Side-chain swaps in a minibinder against a fungal NTF2 domain

The surface this binder covers is a helical stretch of the target, bordered by loops and offering a mix of hydrophobic, polar and charged side chains. The target is an NTF2 domain-containing protein from Mycosphaerellaceae, and the binder is a helical miniprotein of 86 residues. Every structure and binding outcome here is computed, and none comes from measurement.

Target sequence: MAAEKIVELTDAELTKVATETAESFVDSFYTALHISRATVGTYYQAAVANEADAKRNLPFVCWNGEAYFSGTEFQKEFDKMPYFFLEVQSLNAHILNPCVSREGKKSHKEAERNVTISLQVSGYVRLFERKDGPMRGFADHIILTANKDTSKAGEGRQWVIQTQNFRFVV

Starting binder: GFRTFSPEQRERYRREFEEKSRELGLSRAEYVEELARAVKDLASASAETLRQIFYDSLKSAAPEMSDDAAAFLAQENLPELRRLIS

Predicted structure:
Amino acid sequence: MAAEKIVELTDAELTKVATETAESFVDSFYTALHISRATVGTYYQAAVANEADAKRNLPFVCWNGEAYFSGTEFQKEFDKMPYFFLEVQSLNAHILNPCVSREGKKSHKEAERNVTISLQVSGYVRLFERKDGPMRGFADHIILTANKDTSKAGEGRQWVIQTQNFRFVV
Amino acid sequence: GFRTFSPEQRERYRREFEEKSRELGLSRAEYVEELARAVKDLASASAETLRQIFYDSLKSAAPEMSDDAAAFLAQENLPELRRLIS
């Protein structure tokens, strides 16, 4: 073995992964919240229980102060929420963990999926009606992880939410 | 599933959608395009899965829309949705 352990992405490559992934994810997710509400739960990683500490269960979704620990659980409550429209005004993204797993030899493409990405999103929400509803601000902090369930042939969503803190603001 | 609709039913259901699209601020084409953006990662899903997603989208956005209208519109617009996400 040529002494090197893991393919490490350059800072430029990491920035590109974060930027491109974030833009694509945000376009899809915030559109789904109003146009495809029944699919919202599919944006969350598969539930992983921490038997020693339930506070570390994933995914962790905080939505206006209420916590949920699976896409399915969140979906049930989201279905009860009134219709609203989000318009994203600001998106900042950066690599949070540049090397999630150190196991095995990874190709460059595998290394690009071996990261977590932090998204800071803000903008406006219109409640009930897209054009004339009452307007509020929103802020959302998301940590994205590669969807492990899509390793076969690229089926399904490529990136999913590990943690989220969403809230309306004034 | 796939269903048959009379010409009278089709015309009535298209009017229901036009009324709702005005409230949403979207033309029919824009609605399909936004849905395509939301489901582009699901391009390999079966036609029935995508039809159900479209149906559910309509019922969520327009709860007052009849089940038959939503079924028709999902069915009628499925080819365009599939084209956009392919």

Each mutant is compared with the parent sequence, meaning the best design up to that point. Swaps are always in the binder.

Binder Ser44, in the loop after helix 2, only grazes target Glu155. What happens on swapping Ser44 to Gly?

Prediction: The mutant comes out ahead, and Gly44 joins the parent sequence. Glycine merely brushes target Gly154, but binder Asp41 gains a hydrogen bond to target Ser28, and binder Ala43 a backbone one to target Gly156. Binder Asp56 leaves target Ala38. The benefit probably comes from letting the loop settle differently.

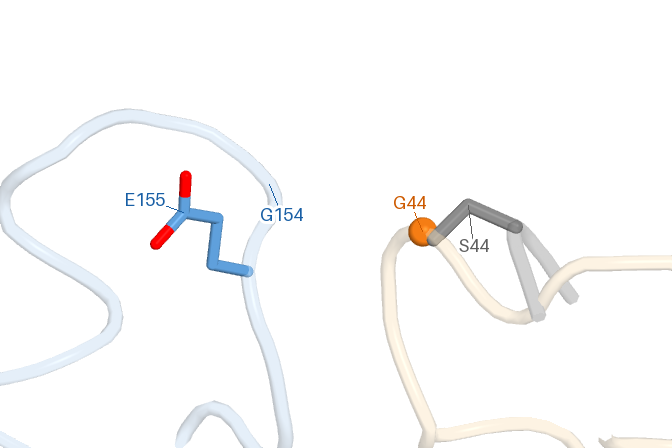
Binder Ser44 to Gly near target Gly154 and Glu155, with the old side chain gray, the new residue orange and the target blue. Each close-up shows one of several predicted models, with close polar atoms joined by dashes; the description keeps to bonds found in a majority of the models.

In the same loop, binder Leu42 packs against target Gly156 and Arg157, while Ala61 in helix 3 makes a backbone hydrogen bond to target Tyr83. How do Leu42 to Phe and Ala61 to Thr fare together?

Prediction: The ranking is essentially unchanged, so the parent stays. Phe42 rests on target Thr42 and Arg157, and Thr61 only skims Tyr83 and its surroundings. Binder Lys40 gains hydrogen bonds to target Ser24, while those from Asp41 and Ala43 disappear. Gains and losses may cancel.

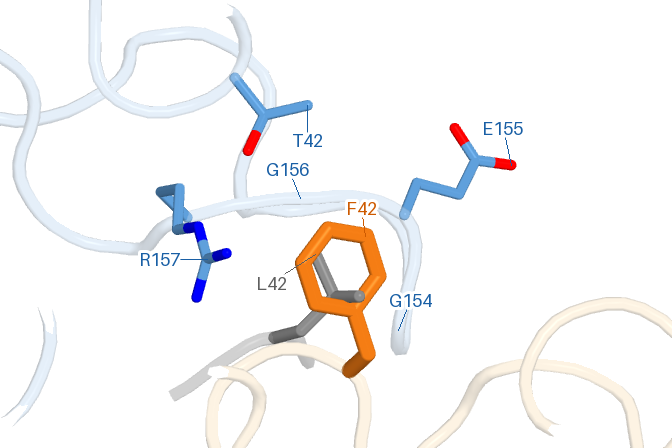
Binder Leu42 to Phe, with target Thr42, Gly156 and Arg157.

Binder Ser57, in helix 3, hydrogen-bonds to the backbone of target Ile35. What if Ser57 to Thr is combined with Leu42 to Ala, at the contact with target Gly156 and Arg157?

Prediction: This mutant ranks far lower and is dropped. No reliable bound arrangement emerges. Alanine may remove needed packing, or threonine's extra methyl may crowd a close approach, but the two effects cannot be separated.

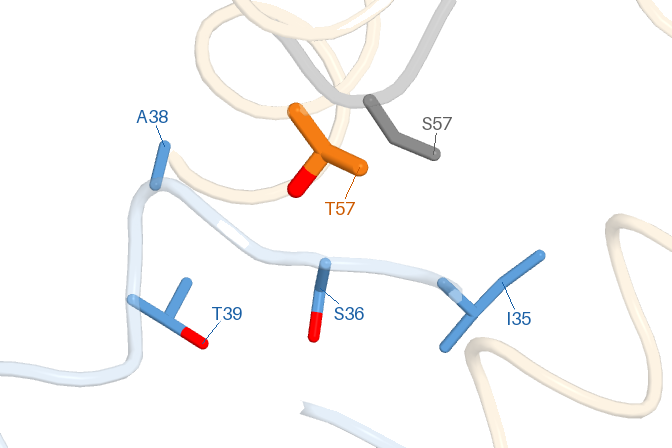
Binder Ser57 to Thr, with target Ile35, Ser36, Ala38 and Thr39.

Binder Leu26, in the loop after helix 1, lightly touches target Ile35 and Arg130. Binder Arg37, in helix 2, forms a salt bridge with target Asp27 and a hydrogen bond to Thr31. What do Leu26 to Phe and Arg37 to His do?

Prediction: The pair is predicted to strengthen binding, and both swaps are kept. Phe26 nestles against target His34, Phe85 and Arg130, while His37 hydrogen-bonds to Asp27 and packs on Thr31. Target Arg130 gains a hydrogen bond to the binder's Gly25 backbone and trades its salt bridge from binder Glu34 to Glu30. The aromatic ring plausibly fills space that leucine left open, though either swap could be responsible.

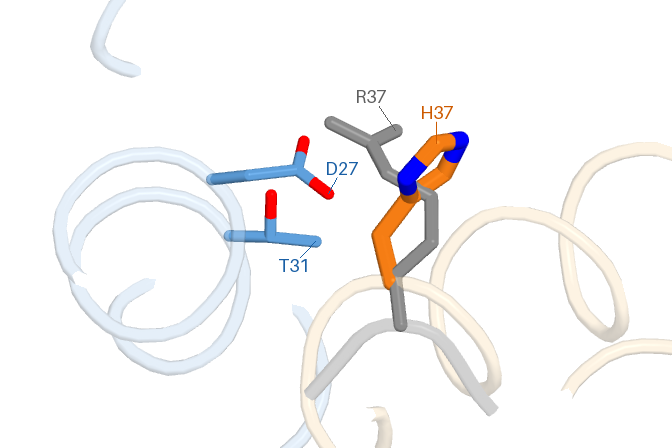
Binder Arg37 to His, with target Asp27 and Thr31.

In this parent, the binder's loop residue Ala43 has no lasting contact with the target. How does Ala43 to His compare?

Prediction: It outperforms the parent in silico and is carried forward. His43 packs against target Gln158 and forms a backbone-to-backbone hydrogen bond with Gly156. The larger side chain may steady the two loops against each other.

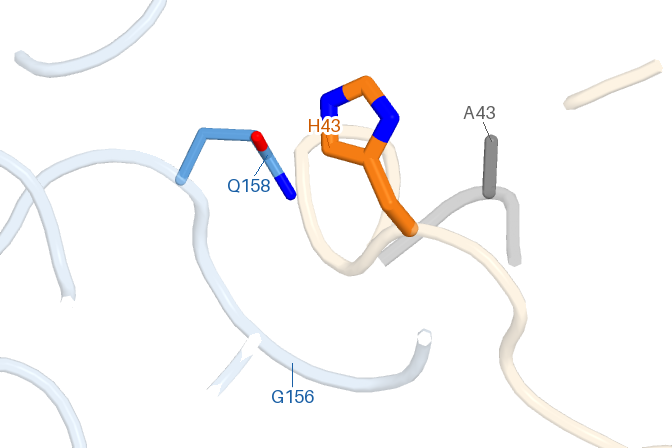
Binder Ala43 to His, with target Gly156 and Gln158.

Binder Ala38, in helix 2, sits against target Thr31 and Ala32, and its backbone hydrogen-bonds to target Ser28 and Tyr43. What follows from Ala38 to Glu?

Prediction: The mutant falls far behind, with no dependable placement on the target, and is discarded. The binder's backbone lies so close here that a longer, charged side chain probably has nowhere to go.

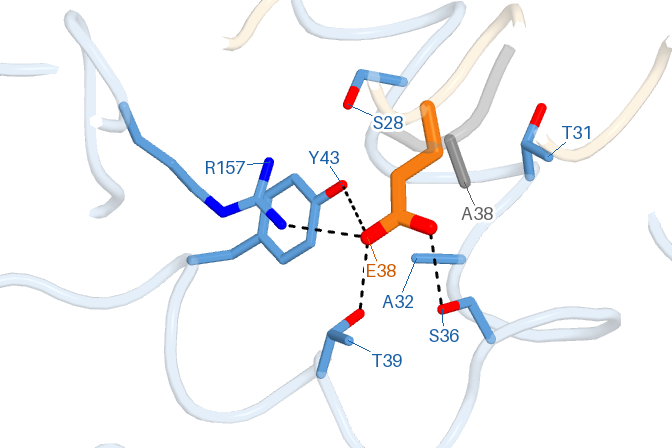
Binder Ala38 to Glu, with target Ser28, Thr31, Ala32 and Tyr43.

What about Ala38 to Trp, at that same contact with target Thr31 and Ala32, along with Ala61 to Leu, where the binder's backbone bonds to target Tyr83?

Prediction: Again the ranking is much lower, no convincing complex forms, and the parent stands. Trouble with both glutamate and tryptophan suggests that position 38 is limited by size, although Leu61 may also contribute.

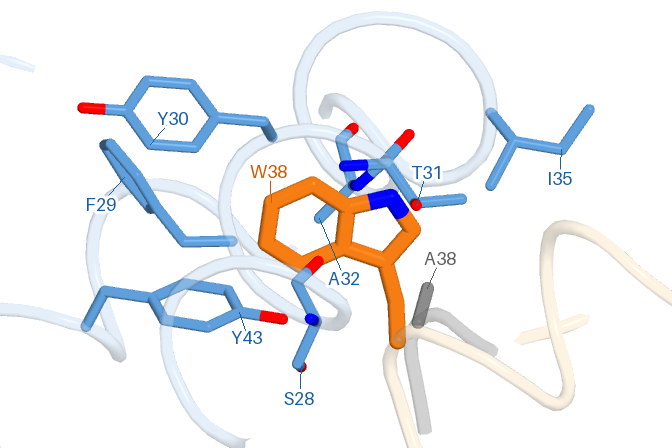
Binder Ala38 to Trp, laid onto the parent's pose, with target Ser28, Thr31, Ala32 and Tyr43.

Binder Lys40, in helix 2, now makes no steady target contact. Its neighbour Asp41 hydrogen-bonds to target Ser28 and forms a salt bridge with Arg157. What is the effect of Lys40 to Asp with Asp41 to Glu?

Prediction: These swaps are predicted to weaken binding and are not kept. Asp40 stays unengaged, while Glu41 shifts its hydrogen bond to target Ser24 and loses the salt bridge. Aspartate's shorter reach may suit the site better, but the charge reversal at position 40 could matter too.

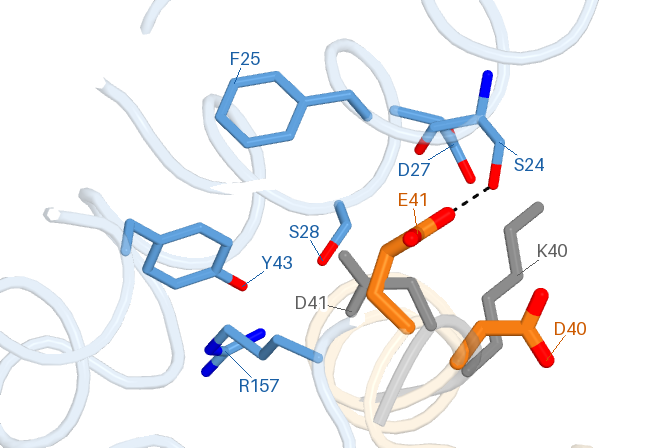
Binder Lys40 to Asp and Asp41 to Glu, with target Ser24, Asp27, Ser28 and Arg157.

Binder Phe26 lies against target His34, Phe85 and Arg130. Where does Phe26 to Asp rank?

Prediction: Lower, so phenylalanine stays. Asp26 and binder Glu34 both gain salt bridges to Arg130, but the ring's packing and the Gly25 hydrogen bond are gone. Exposed charge pairs apparently do not repay the loss of a well-fitted hydrophobic group.

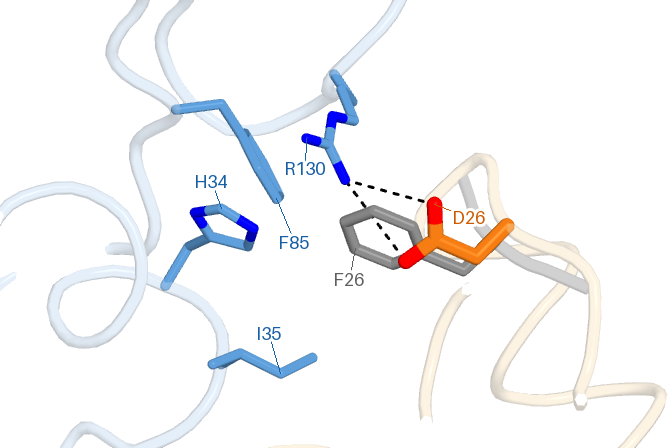
Binder Phe26 to Asp, with target His34, Ile35, Phe85 and Arg130.

Binder Ser60, in helix 3, makes a backbone hydrogen bond to target Tyr83. How does Ser60 to Ile perform?

Prediction: It underperforms in silico and is set aside. Ile60 packs on target Arg37, Ala38 and Tyr83, but the hydrogen bond is lost. A bulky, branched side chain may hold the helix slightly off the surface.

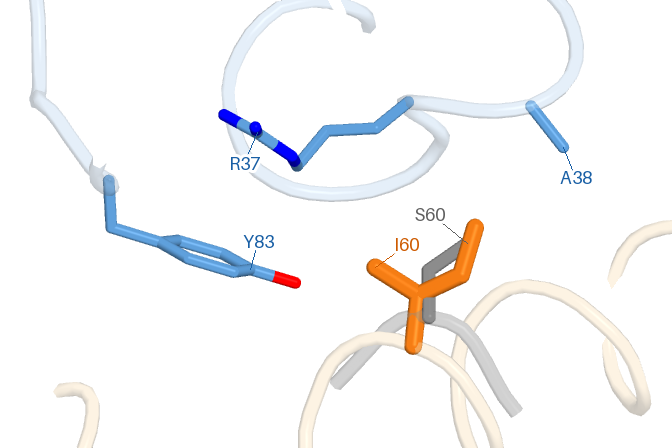
Binder Ser60 to Ile, with target Arg37, Ala38 and Tyr83.

The backbone of binder Gly25, just past helix 1, hydrogen-bonds to target Arg130. What comes of Gly25 to Val?

Prediction: The mutant comes out far behind, and glycine is retained. Val25 touches target Lys131, and binder Ser60 gains a hydrogen bond to target Tyr83. However, the bond to Arg130 goes, binder Leu24 leaves Tyr83, and Phe26 leaves target His34. Valine probably cannot make the turn that positions these neighbours.

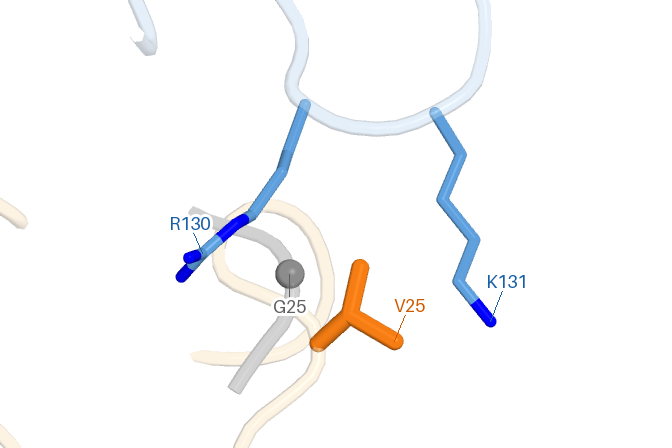
Binder Gly25 to Val, with target Arg130 and Lys131.

Binder Thr49, in helix 3, has no consistent contact with the target. What does Thr49 to Ile do?

Prediction: It ranks about level with the parent, which is kept. Ile49 is likewise out of contact, which may explain the indifference, although binder Asp41 and His43 add some packing on target Arg157 and Glu155, respectively.

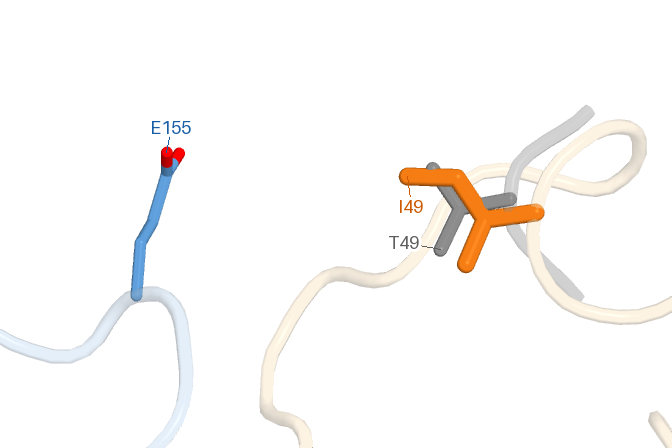
Binder Thr49 to Ile, with target Glu155.

Binder Tyr31, in helix 2, packs against target Ile35. How does Tyr31 to Met fare?

Prediction: Binding is predicted to weaken greatly, and tyrosine stays. Met31 still reaches Ile35, and binder Glu34 regains its salt bridge to target Arg130. Yet binder Leu24, Gly25 and Phe26 lose their respective contacts with target Tyr83, Arg130 and His34. The rigid ring likely braces that loop in a way flexible methionine cannot.

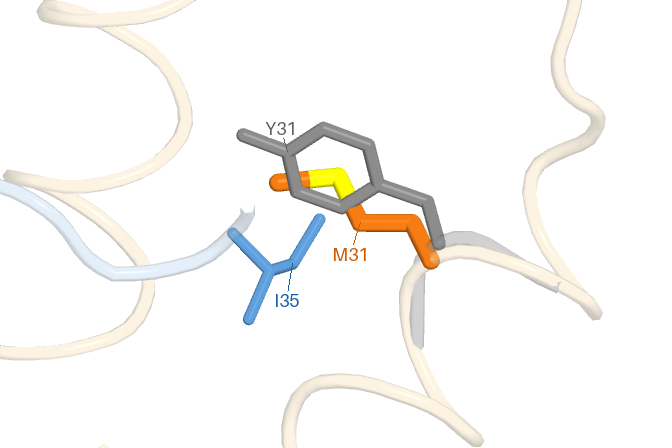
Binder Tyr31 to Met, with target Ile35.

Binder Gly44 only brushes target Gly154. What happens with Gly44 to Asn?

Prediction: The two come out roughly even, so the parent is unchanged. Asn44 packs on target Glu155 to no clear benefit. Glycine and asparagine both readily adopt backbone angles that are less favorable for serine, which may be what this loop needs.

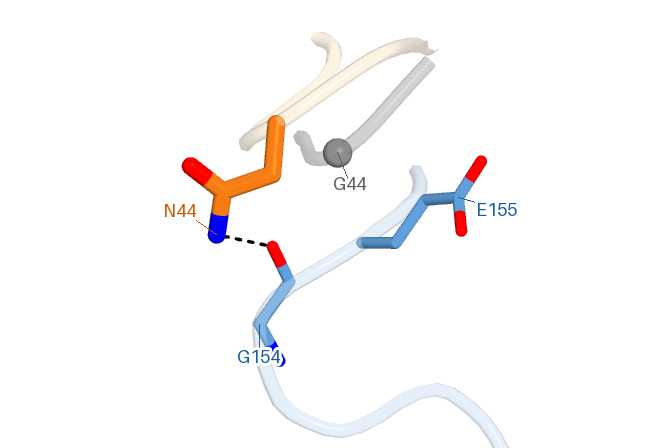
Binder Gly44 to Asn, with target Gly154 and Glu155.

Binder Leu42 covers target Gly156 and Arg157. What is the result of Leu42 to Glu?

Prediction: The mutant ranks far lower and is dropped. Glu42 forms a salt bridge with Arg157, and binder Ser60 gains a hydrogen bond to target Tyr83, but leucine's packing and the bond from binder Asp41 to target Ser28 are lost. A large hydrophobic residue seems to suit this spot, which also fits the earlier paired mutants, level with phenylalanine and far behind with alanine.

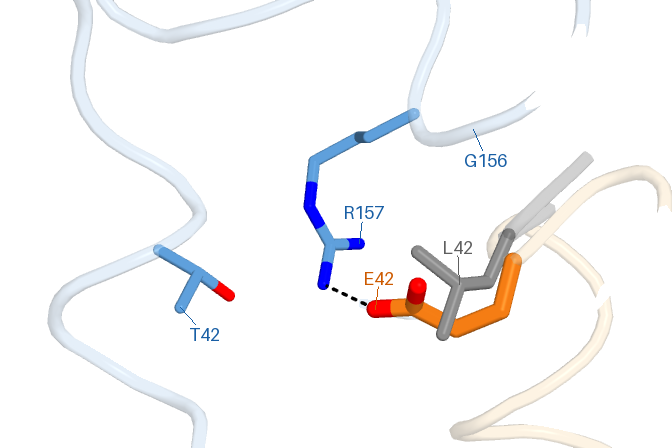
Binder Leu42 to Glu, with target Thr42, Gly156 and Arg157.

The best design overall carries Leu26 to Phe, Arg37 to His, Ala43 to His and Ser44 to Gly. It ranks far higher than the start, and its interface is predicted with confidence.

Final binder: GFRTFSPEQRERYRREFEEKSRELGFSRAEYVEELAHAVKDLHGASAETLRQIFYDSLKSAAPEMSDDAAAFLAQENLPELRRLIS

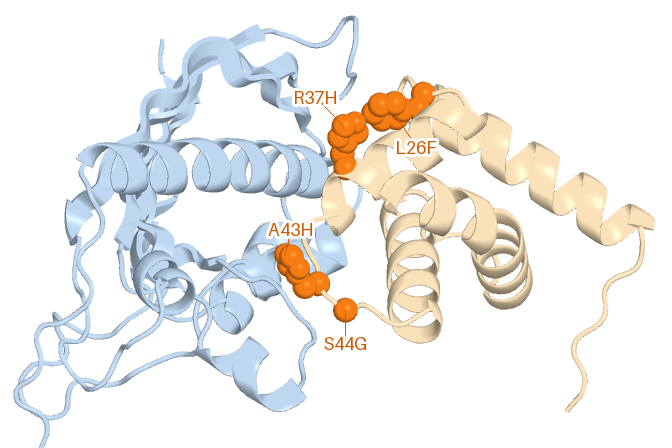
The final complex, with the target pale blue, the binder pale orange and the side chains that differ from the start as orange spheres.

Along the target's helical face, the predictions favor a tiny side chain at binder position 38, against target Thr31 and Ala32, and an aromatic one at 31, beside target Ile35. Histidine at 37 suits target Asp27, though it was tested only with another swap. In helix 3, they favor serine at 60 near target Tyr83, and the best design also keeps Ser57 and Ala61 small.

At one edge, they favor binder Gly25 and Phe26 against the patch formed by target His34, Phe85 and Arg130. At the other, along the target loop from Gly156 to Gln158, they favor binder Asp41, a large hydrophobic residue at 42, histidine at 43 and glycine or asparagine at 44. The changes to avoid are adding bulk where the binder's backbone meets the target, disturbing the support for the loop after helix 1, and giving up hydrophobic packing for a salt bridge to target Arg130 or Arg157.